Scientist: The target is a tail assembly chaperone from the phage family Drexlerviridae, possibly just one domain of it. The binder is an antibody Fv with heavy (HC) and light (LC) chains, each numbered sequentially.

Target: MSKKFKITLGRLPDFKLPVSMTLQNGETGDMCFTVRHLKASELQEMMQQEKPVSDVEFIKTIASGWDLEEEFNDENIAELLSLFPMAAASMMEAYTAAMIGARAKN

Starting design: VH: EVQLVESGGGLVQPGGSLRLSCAASGFTTTLGSDHWVRQAPGKGLEWVASIKLSSGSTYYADSVKGRFTISADTSKNTAYLQMNSLRAEDTAVYYCARLYFIVLQSRMYWGQGTLVTVSS VL: DIQMTQSPSSLSASVGDRVTITCRASQSINILLAWYQQKPGKAPKLLIYSATSLQSGVPSRFSGSRSGTDFTLTISSLQPEDFATYYCQQSYSPLLTFGQGTKVEIK

Computed backbone of the complex, before any changes:
Amino acid sequence: MSKKFKITLGRLPDFKLPVSMTLQNGETGDMCFTVRHLKASELQEMMQQEKPVSDVEFIKTIASGWDLEEEFNDENIAELLSLFPMAAASMMEAYTAAMIGARAKN
Amino acid sequence: EVQLVESGGGLVQPGGSLRLSCAASGFTTTLGSDHWVRQAPGKGLEWVASIKLSSGSTYYADSVKGRFTISADTSKNTAYLQMNSLRAEDTAVYYCARLYFIVLQSRMYWGQGTLVTVSS
Amino acid sequence: DIQMTQSPSSLSASVGDRVTITCRASQSINILLAWYQQKPGKAPKLLIYSATSLQSGVPSRFSGSRSGTDFTLTISSLQPEDFATYYCQQSYSPLLTFGQGTKVEIK
């Protein structure tokens, strides 16, 4: 079944974003973030910062939660990144595909 | 605060080898790729090689395929360009650059360049 | 490979002139186009990223625009420090490509 939402002006609701990560040994890990529907201007503002945002800051800006047992907070996001160094890039690829219908560049 | 510093340039004979390094600081994300771009005397900018920071996927210009290898050590925040079988036409200033991207937004940070001269 | 066709290859202009440089991409690159200024002996300096976004510290007389695969850099009132070579560059593909360059010279 296709899923549809009613288009309304203003902030669109948060949504679930499945993210898959491939480890160096070929195994995959799956998780699901709850993500904000950011406007194009908000994404541009993130890019305009003098320093690139860190992977932790990127995840916190895009997501408001996840389906992991651990609490969604800075310490646990950093732990995720220590175990899965590609997690932010994997999330960005999935988010791009969901938001604008384009696959992020490899 | 974001800095890219190249090293390893110099004079080398044809057929020789050099390894360039690009040490990055102030940039701690995986949302990007590292690149080498060269400029021969009096010429335009020519892309040489790329490596994606997330996957390690590598890409090469046809002019350097089989002779050059790009690599990265993420623990040292450093990219490398191994240049083998060097030719006179490889003489150029070699810049490293880091592309940072978020959802169809991208911005490039550049080093100051290192000169490679291939001459007998 | 994505080809970037930049024009003109050179131009002569006076201080105060409006200068326009164009790049055409051989395929869609969305907004992933940058403009650089380069002076002899220096690294390229970023002017515009994402087709229209002005880099911090770059004067507002520089602007970028896009129409499909056609991209334009405009200098609204040329200043003495603007005499340089300008390049466009796409980042849509990891196989980066640059325009051939446009040398802006004093008349």

Where is the site?

Colleague: It is a largely hydrophobic, methionine-rich helical surface, bordered by loops around the target's Pro52 and Met86. All structures and binding effects here are model predictions, so experiments might disagree.

Scientist: Can you tell me whether HC Thr30Ser damages the interface?

Colleague: No, predicted binding holds. Serine keeps both hydrogen bonds from this CDR-H1 position to the target's Asp55, so threonine's methyl seems dispensable. With no gain, the starting design stays.

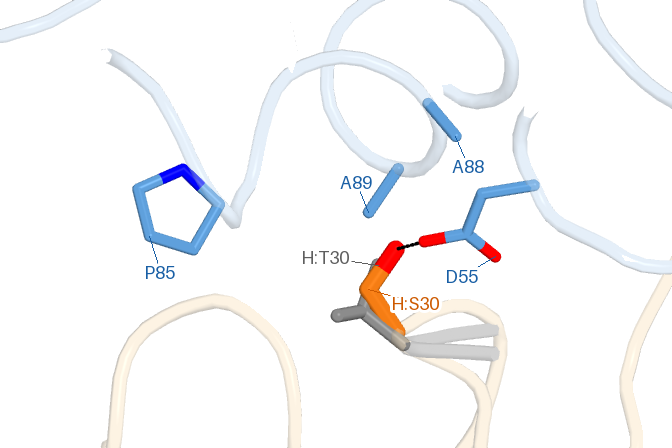
HC Thr30Ser beside target Asp55, with the old side chain gray, the new one orange and target residues blue. Each close-up shows one of several predicted models, with close polar atoms joined by dashes; the text goes by what most predictions agree on, which may be fewer bonds.

Scientist: What does HC Tyr109Lys do to the strength of the complex?

Colleague: It weakens it greatly in the prediction. This CDR-H3 tyrosine rests against the target's Pro52, a good partner for an aromatic ring. The lysine variant has no reliable modelled arrangement, so its contacts are unknown.

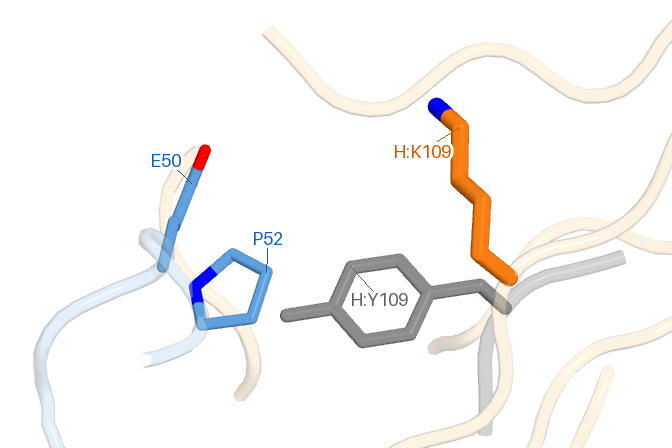
HC Tyr109Lys near target Glu50 and Pro52.

Scientist: I'm tempted to drop HC Gln105Tyr. Would I miss a better binder?

Colleague: Yes, keep it; it is predicted to bind better. Glutamine in CDR-H3 touches the target's Gln44 and Met47, and tyrosine adds Leu43. The ring probably covers this hydrophobic patch better, although HC Phe101 loses contact with target Met92. This becomes the best design so far.

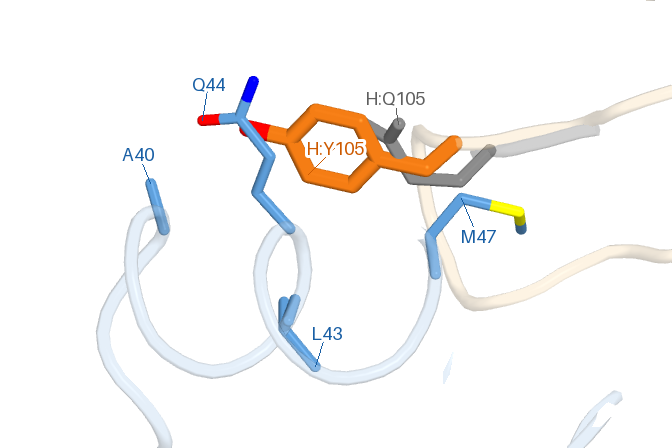
HC Gln105Tyr with target Leu43, Gln44 and Met47.

Scientist: Does HC Thr28Asp harm that design's interface?

Colleague: Yes, binding likely suffers. This CDR-H1 threonine has no stable contact, whereas aspartate forms a salt bridge with the target's Lys51, touches Ser54 and makes a backbone hydrogen bond with Asp55. Those gains don't explain the decline.

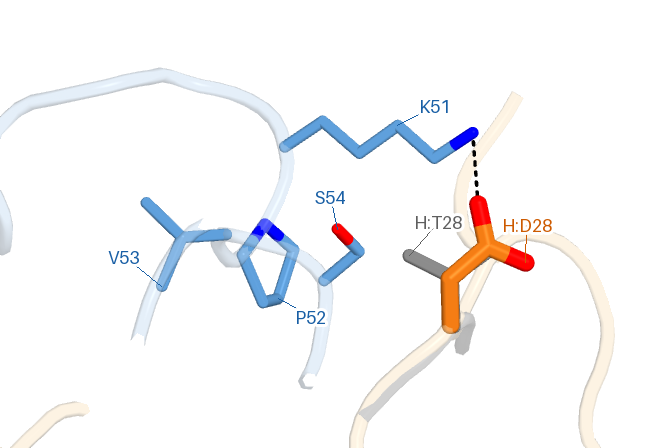
HC Thr28Asp near target Lys51 and Ser54.

Scientist: How does HC Val103Leu affect the complex?

Colleague: It is predicted to weaken it. Valine in CDR-H3 sits against the target's Leu43 and Tyr95; leucine keeps both and adds Met99. Its shape may fit less comfortably, but the contacts show no clear cause.

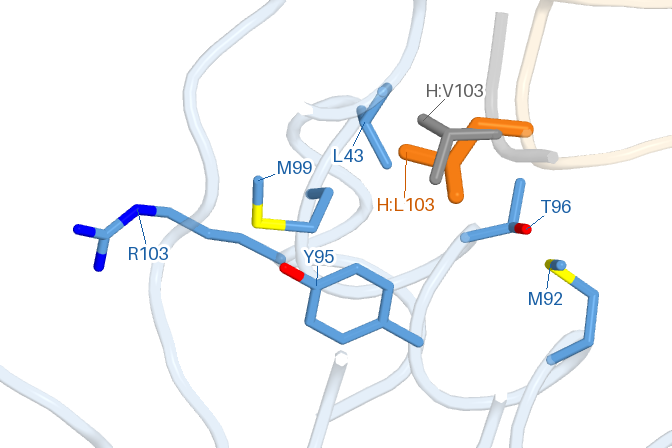
HC Val103Leu among target Leu43, Tyr95 and Met99.

Scientist: Would leaving out HC Leu31Asn cost me a better binder?

Colleague: No, drop it; predicted binding declines. This CDR-H1 leucine nestles among the target's Phe58, Ala88 and Met92, and asparagine keeps only Met92. HC Thr30 and HC Tyr100 also lose hydrogen bonds to target Asp55 and Val53, respectively, and HC Ile102 leaves target Phe58. A polar amide seems ill suited to this greasy spot.

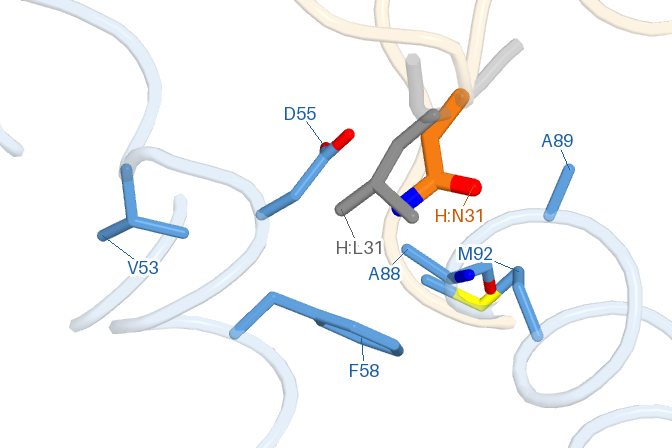
HC Leu31Asn among target Phe58, Ala88 and Met92.

Scientist: Is HC Val103Tyr damaging to the interface?

Colleague: No, it likely benefits binding. Tyrosine keeps the target's Leu43 and trades Tyr95 for Thr96, Met99 and Ile100. Since leucine fares worse here, the ring's shape and reach along the helix probably matter more than hydrophobicity alone. It joins HC Tyr105 in the best design so far.

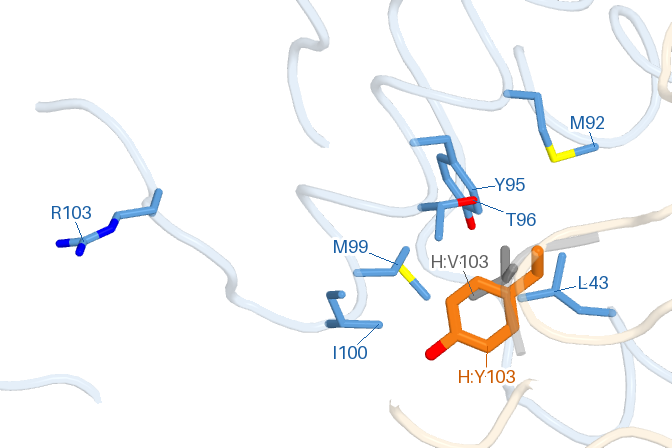
HC Val103Tyr with target Leu43, Thr96, Met99 and Ile100.

Scientist: With both tyrosines present, what does HC Thr28Asp do?

Colleague: It weakens the modelled complex. Where threonine makes no lasting contact, aspartate again engages the target's Lys51, Ser54 and Asp55, and HC Val2 gains target Pro52. Perhaps the salt bridge doesn't repay the cost of stripping water from the charges.

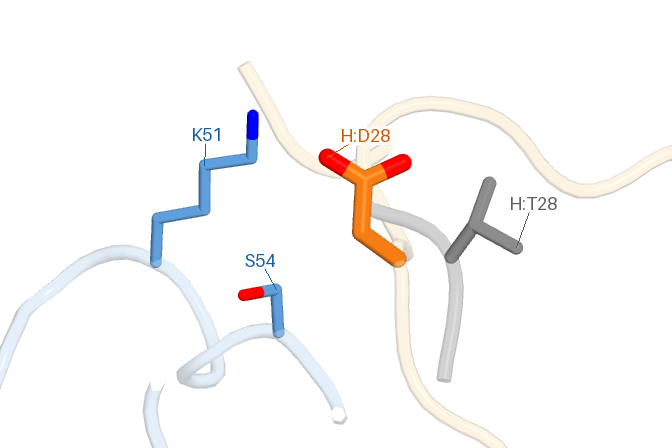
HC Thr28Asp beside target Lys51 and Ser54.

Scientist: If I skip HC Leu31Tyr, am I passing up a better binder?

Colleague: No, binding is expected to decline. Tyrosine retains leucine's contacts with the target's Phe58, Ala88, Ala89 and Met92, adding Asp55 and a hydrogen bond to the Val53 backbone. However, HC Ile102 shifts from target Phe58 to Val53, and HC Thr30 stops packing against target Asp55. Both replacements at HC Leu31 disturb these neighbours, suggesting that leucine's fit supports them.

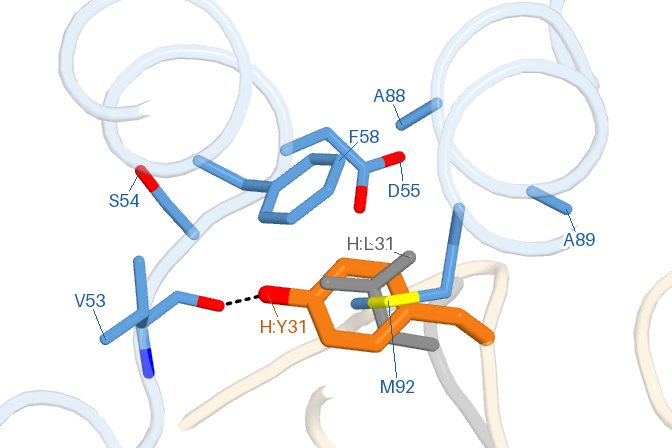
HC Leu31Tyr with target Val53, Asp55, Phe58 and Met92.

Scientist: Would HC Leu53Pro hurt the interface?

Colleague: No, it likely helps binding. This CDR-H2 leucine has no consistent partner, while proline meets the target's Met86. HC Thr30 also reaches that methionine, HC Thr29 hydrogen-bonds to the target's Val53 backbone and HC Val2 gains target Pro52, though HC Leu31 loses target Ala89. Proline's rigidity may settle the neighbouring loops. It is carried into the best design so far.

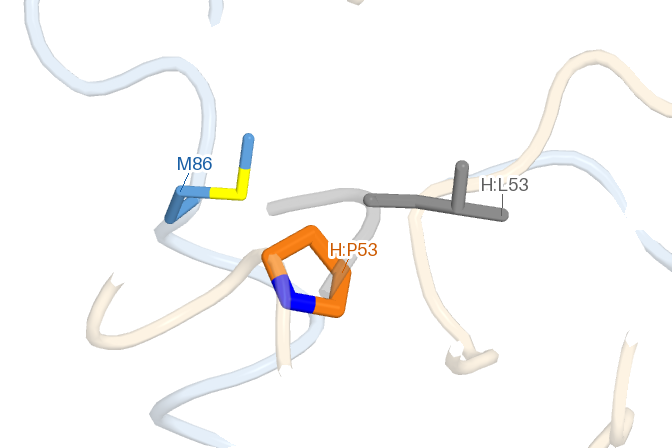
HC Leu53Pro beside target Met86.

Scientist: What effect does HC Thr28Asp have alongside that proline?

Colleague: Predicted binding weakens. Threonine is still unengaged, and aspartate now only grazes the target's Val53, Ser54 and Asp55. HC Thr29 gains target Ser54 and HC Ile102 gains target Met92, yet aspartate is disfavored with or without its salt bridge.

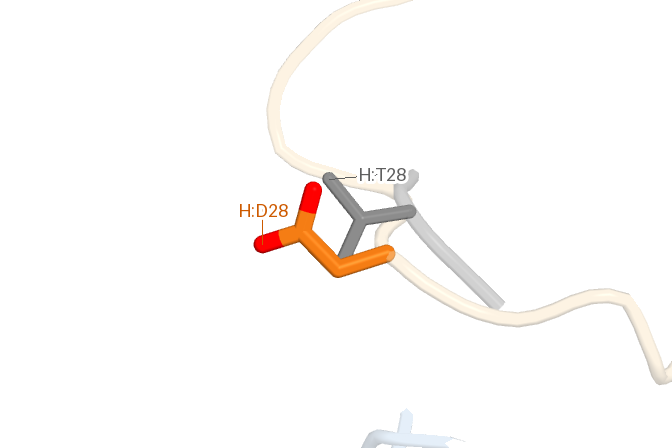
HC Thr28Asp, with no target residue close enough to draw.

Scientist: I might drop HC Phe27Leu. Would that mean missing a better binder?

Colleague: No, it is predicted to bind about the same. Either side chain at this CDR-H1 position lies against the target's Pro52, so a nonpolar contact seems sufficient without a ring. Phenylalanine stays.

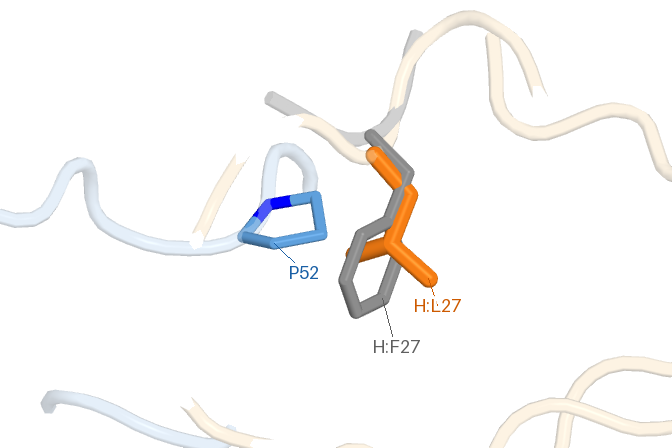
HC Phe27Leu against target Pro52.

Scientist: Does LC Asn30Glu damage the interface?

Colleague: No, binding likely holds. Neither residue at this CDR-L1 position keeps in touch with the target, so the charge has no evident partner. HC Ile102 picks up target Met92, but the replacement isn't kept.

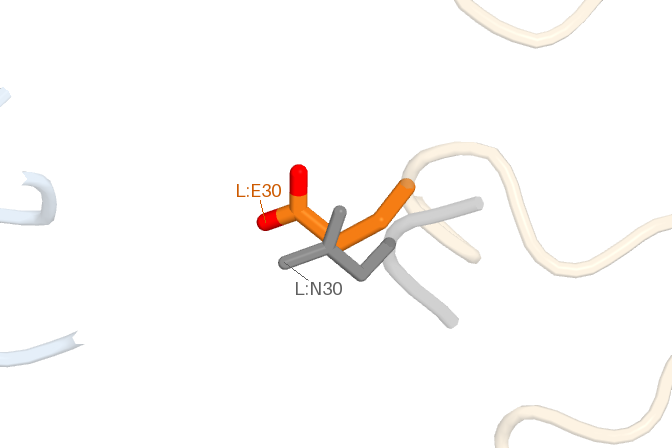
LC Asn30Glu, with no target residue near enough to show.

Scientist: What does HC Gly32Leu do to binding strength?

Colleague: Nothing notable in the prediction. Like glycine, leucine at this CDR-H1 position finds no steady partner on the target. The contact between HC Ile102 and target Met92 appears again, without benefit, and glycine stays.

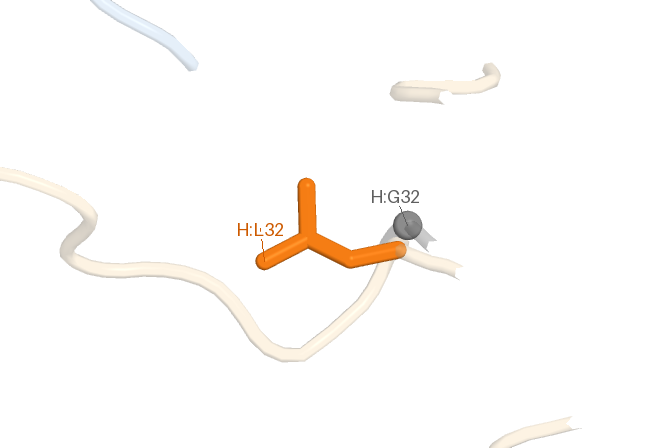
HC Gly32Leu, with no target residue within drawing range.

Scientist: Would I overlook a better binder by omitting LC Ser53Ala?

Colleague: No, predicted binding is about the same. This CDR-L2 serine hydrogen-bonds to the target's Gln44, and alanine loses that contact. The bond probably contributes little, perhaps because water can substitute. Serine remains.

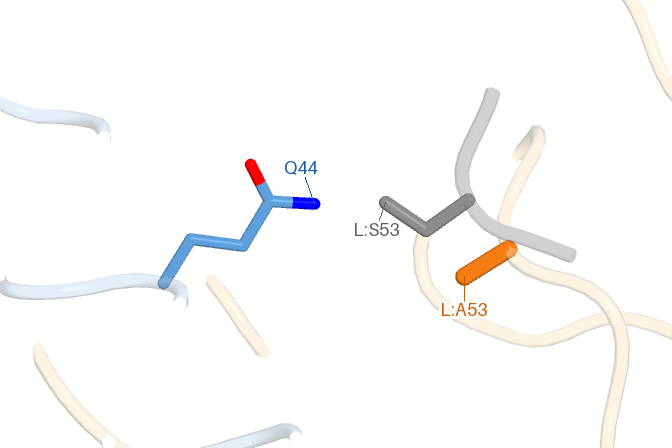
LC Ser53Ala near target Gln44.

Scientist: Can you tell me whether HC Tyr105Phe harms the interface?

Colleague: No, binding is expected to hold. Phenylalanine keeps tyrosine's contacts with the target's Leu43, Gln44 and Met47 and adds Ala40. The hydroxyl appears unnecessary, but removing it brings no advantage.

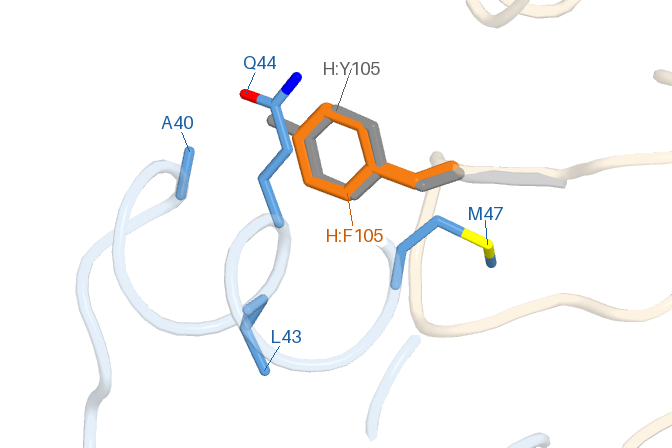
HC Tyr105Phe with target Ala40, Leu43, Gln44 and Met47.

Scientist: How does HC Tyr105Trp change the strength of the complex?

Colleague: It makes little predicted difference. Tryptophan covers tyrosine's patch plus the target's Ala40. HC Tyr100 and HC Tyr109 gain hydrogen bonds to the backbones of target Met46 and Glu50, respectively, while HC Phe101 loses target Met92. All three aromatics seem to serve, and tyrosine stays.

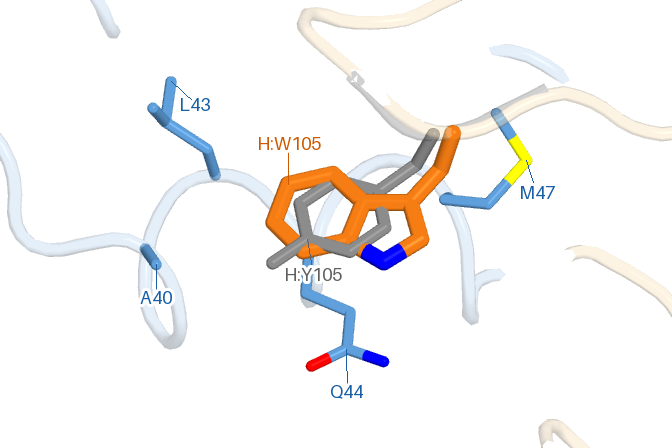
HC Tyr105Trp with target Ala40, Leu43, Gln44 and Met47.

Scientist: Which design is best overall?

Colleague: The one carrying HC Leu53Pro/Val103Tyr/Gln105Tyr. It is predicted to bind far better than the start, with a confidently modelled interface.

Final design: VH: EVQLVESGGGLVQPGGSLRLSCAASGFTTTLGSDHWVRQAPGKGLEWVASIKPSSGSTYYADSVKGRFTISADTSKNTAYLQMNSLRAEDTAVYYCARLYFIYLYSRMYWGQGTLVTVSS VL: DIQMTQSPSSLSASVGDRVTITCRASQSINILLAWYQQKPGKAPKLLIYSATSLQSGVPSRFSGSRSGTDFTLTISSLQPEDFATYYCQQSYSPLLTFGQGTKVEIK

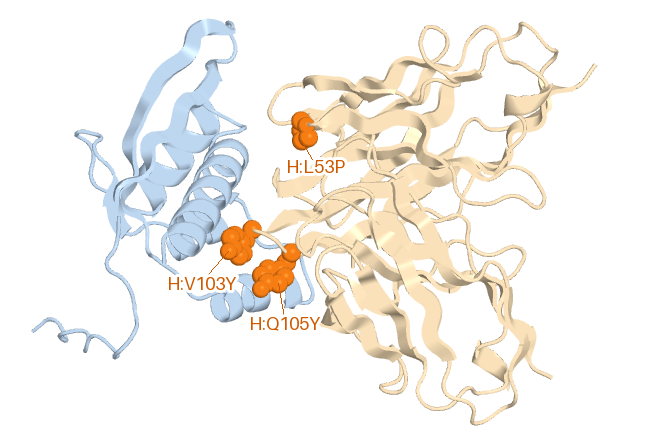
The whole final complex, with the target pale blue, the binder pale orange and side chains that differ from the start as orange spheres.

Scientist: So what does this target want from a binder?

Colleague: The predictions favor broad nonpolar coverage by CDR-H3: tyrosine at HC 103 against the target's Leu43, Thr96 and Met99, and an aromatic at HC 105 over the target's Leu43, Gln44 and Met47. They also favor leucine at HC 31 by target Phe58 and Met92, proline at HC 53 by target Met86, phenylalanine or leucine at HC 27, and threonine or serine at HC 30 to bond with target Asp55.

HC Tyr100, Phe101, Ile102 and Leu104 supply further packing, and HC Lys52 forms a salt bridge with target Glu93, though no variant tests these. The predictions argue against aspartate at HC 28, asparagine or tyrosine at HC 31, leucine at HC 103 and especially lysine in place of HC Tyr109. Several of those add contacts, so fit appears to matter more than simply touching more of the target.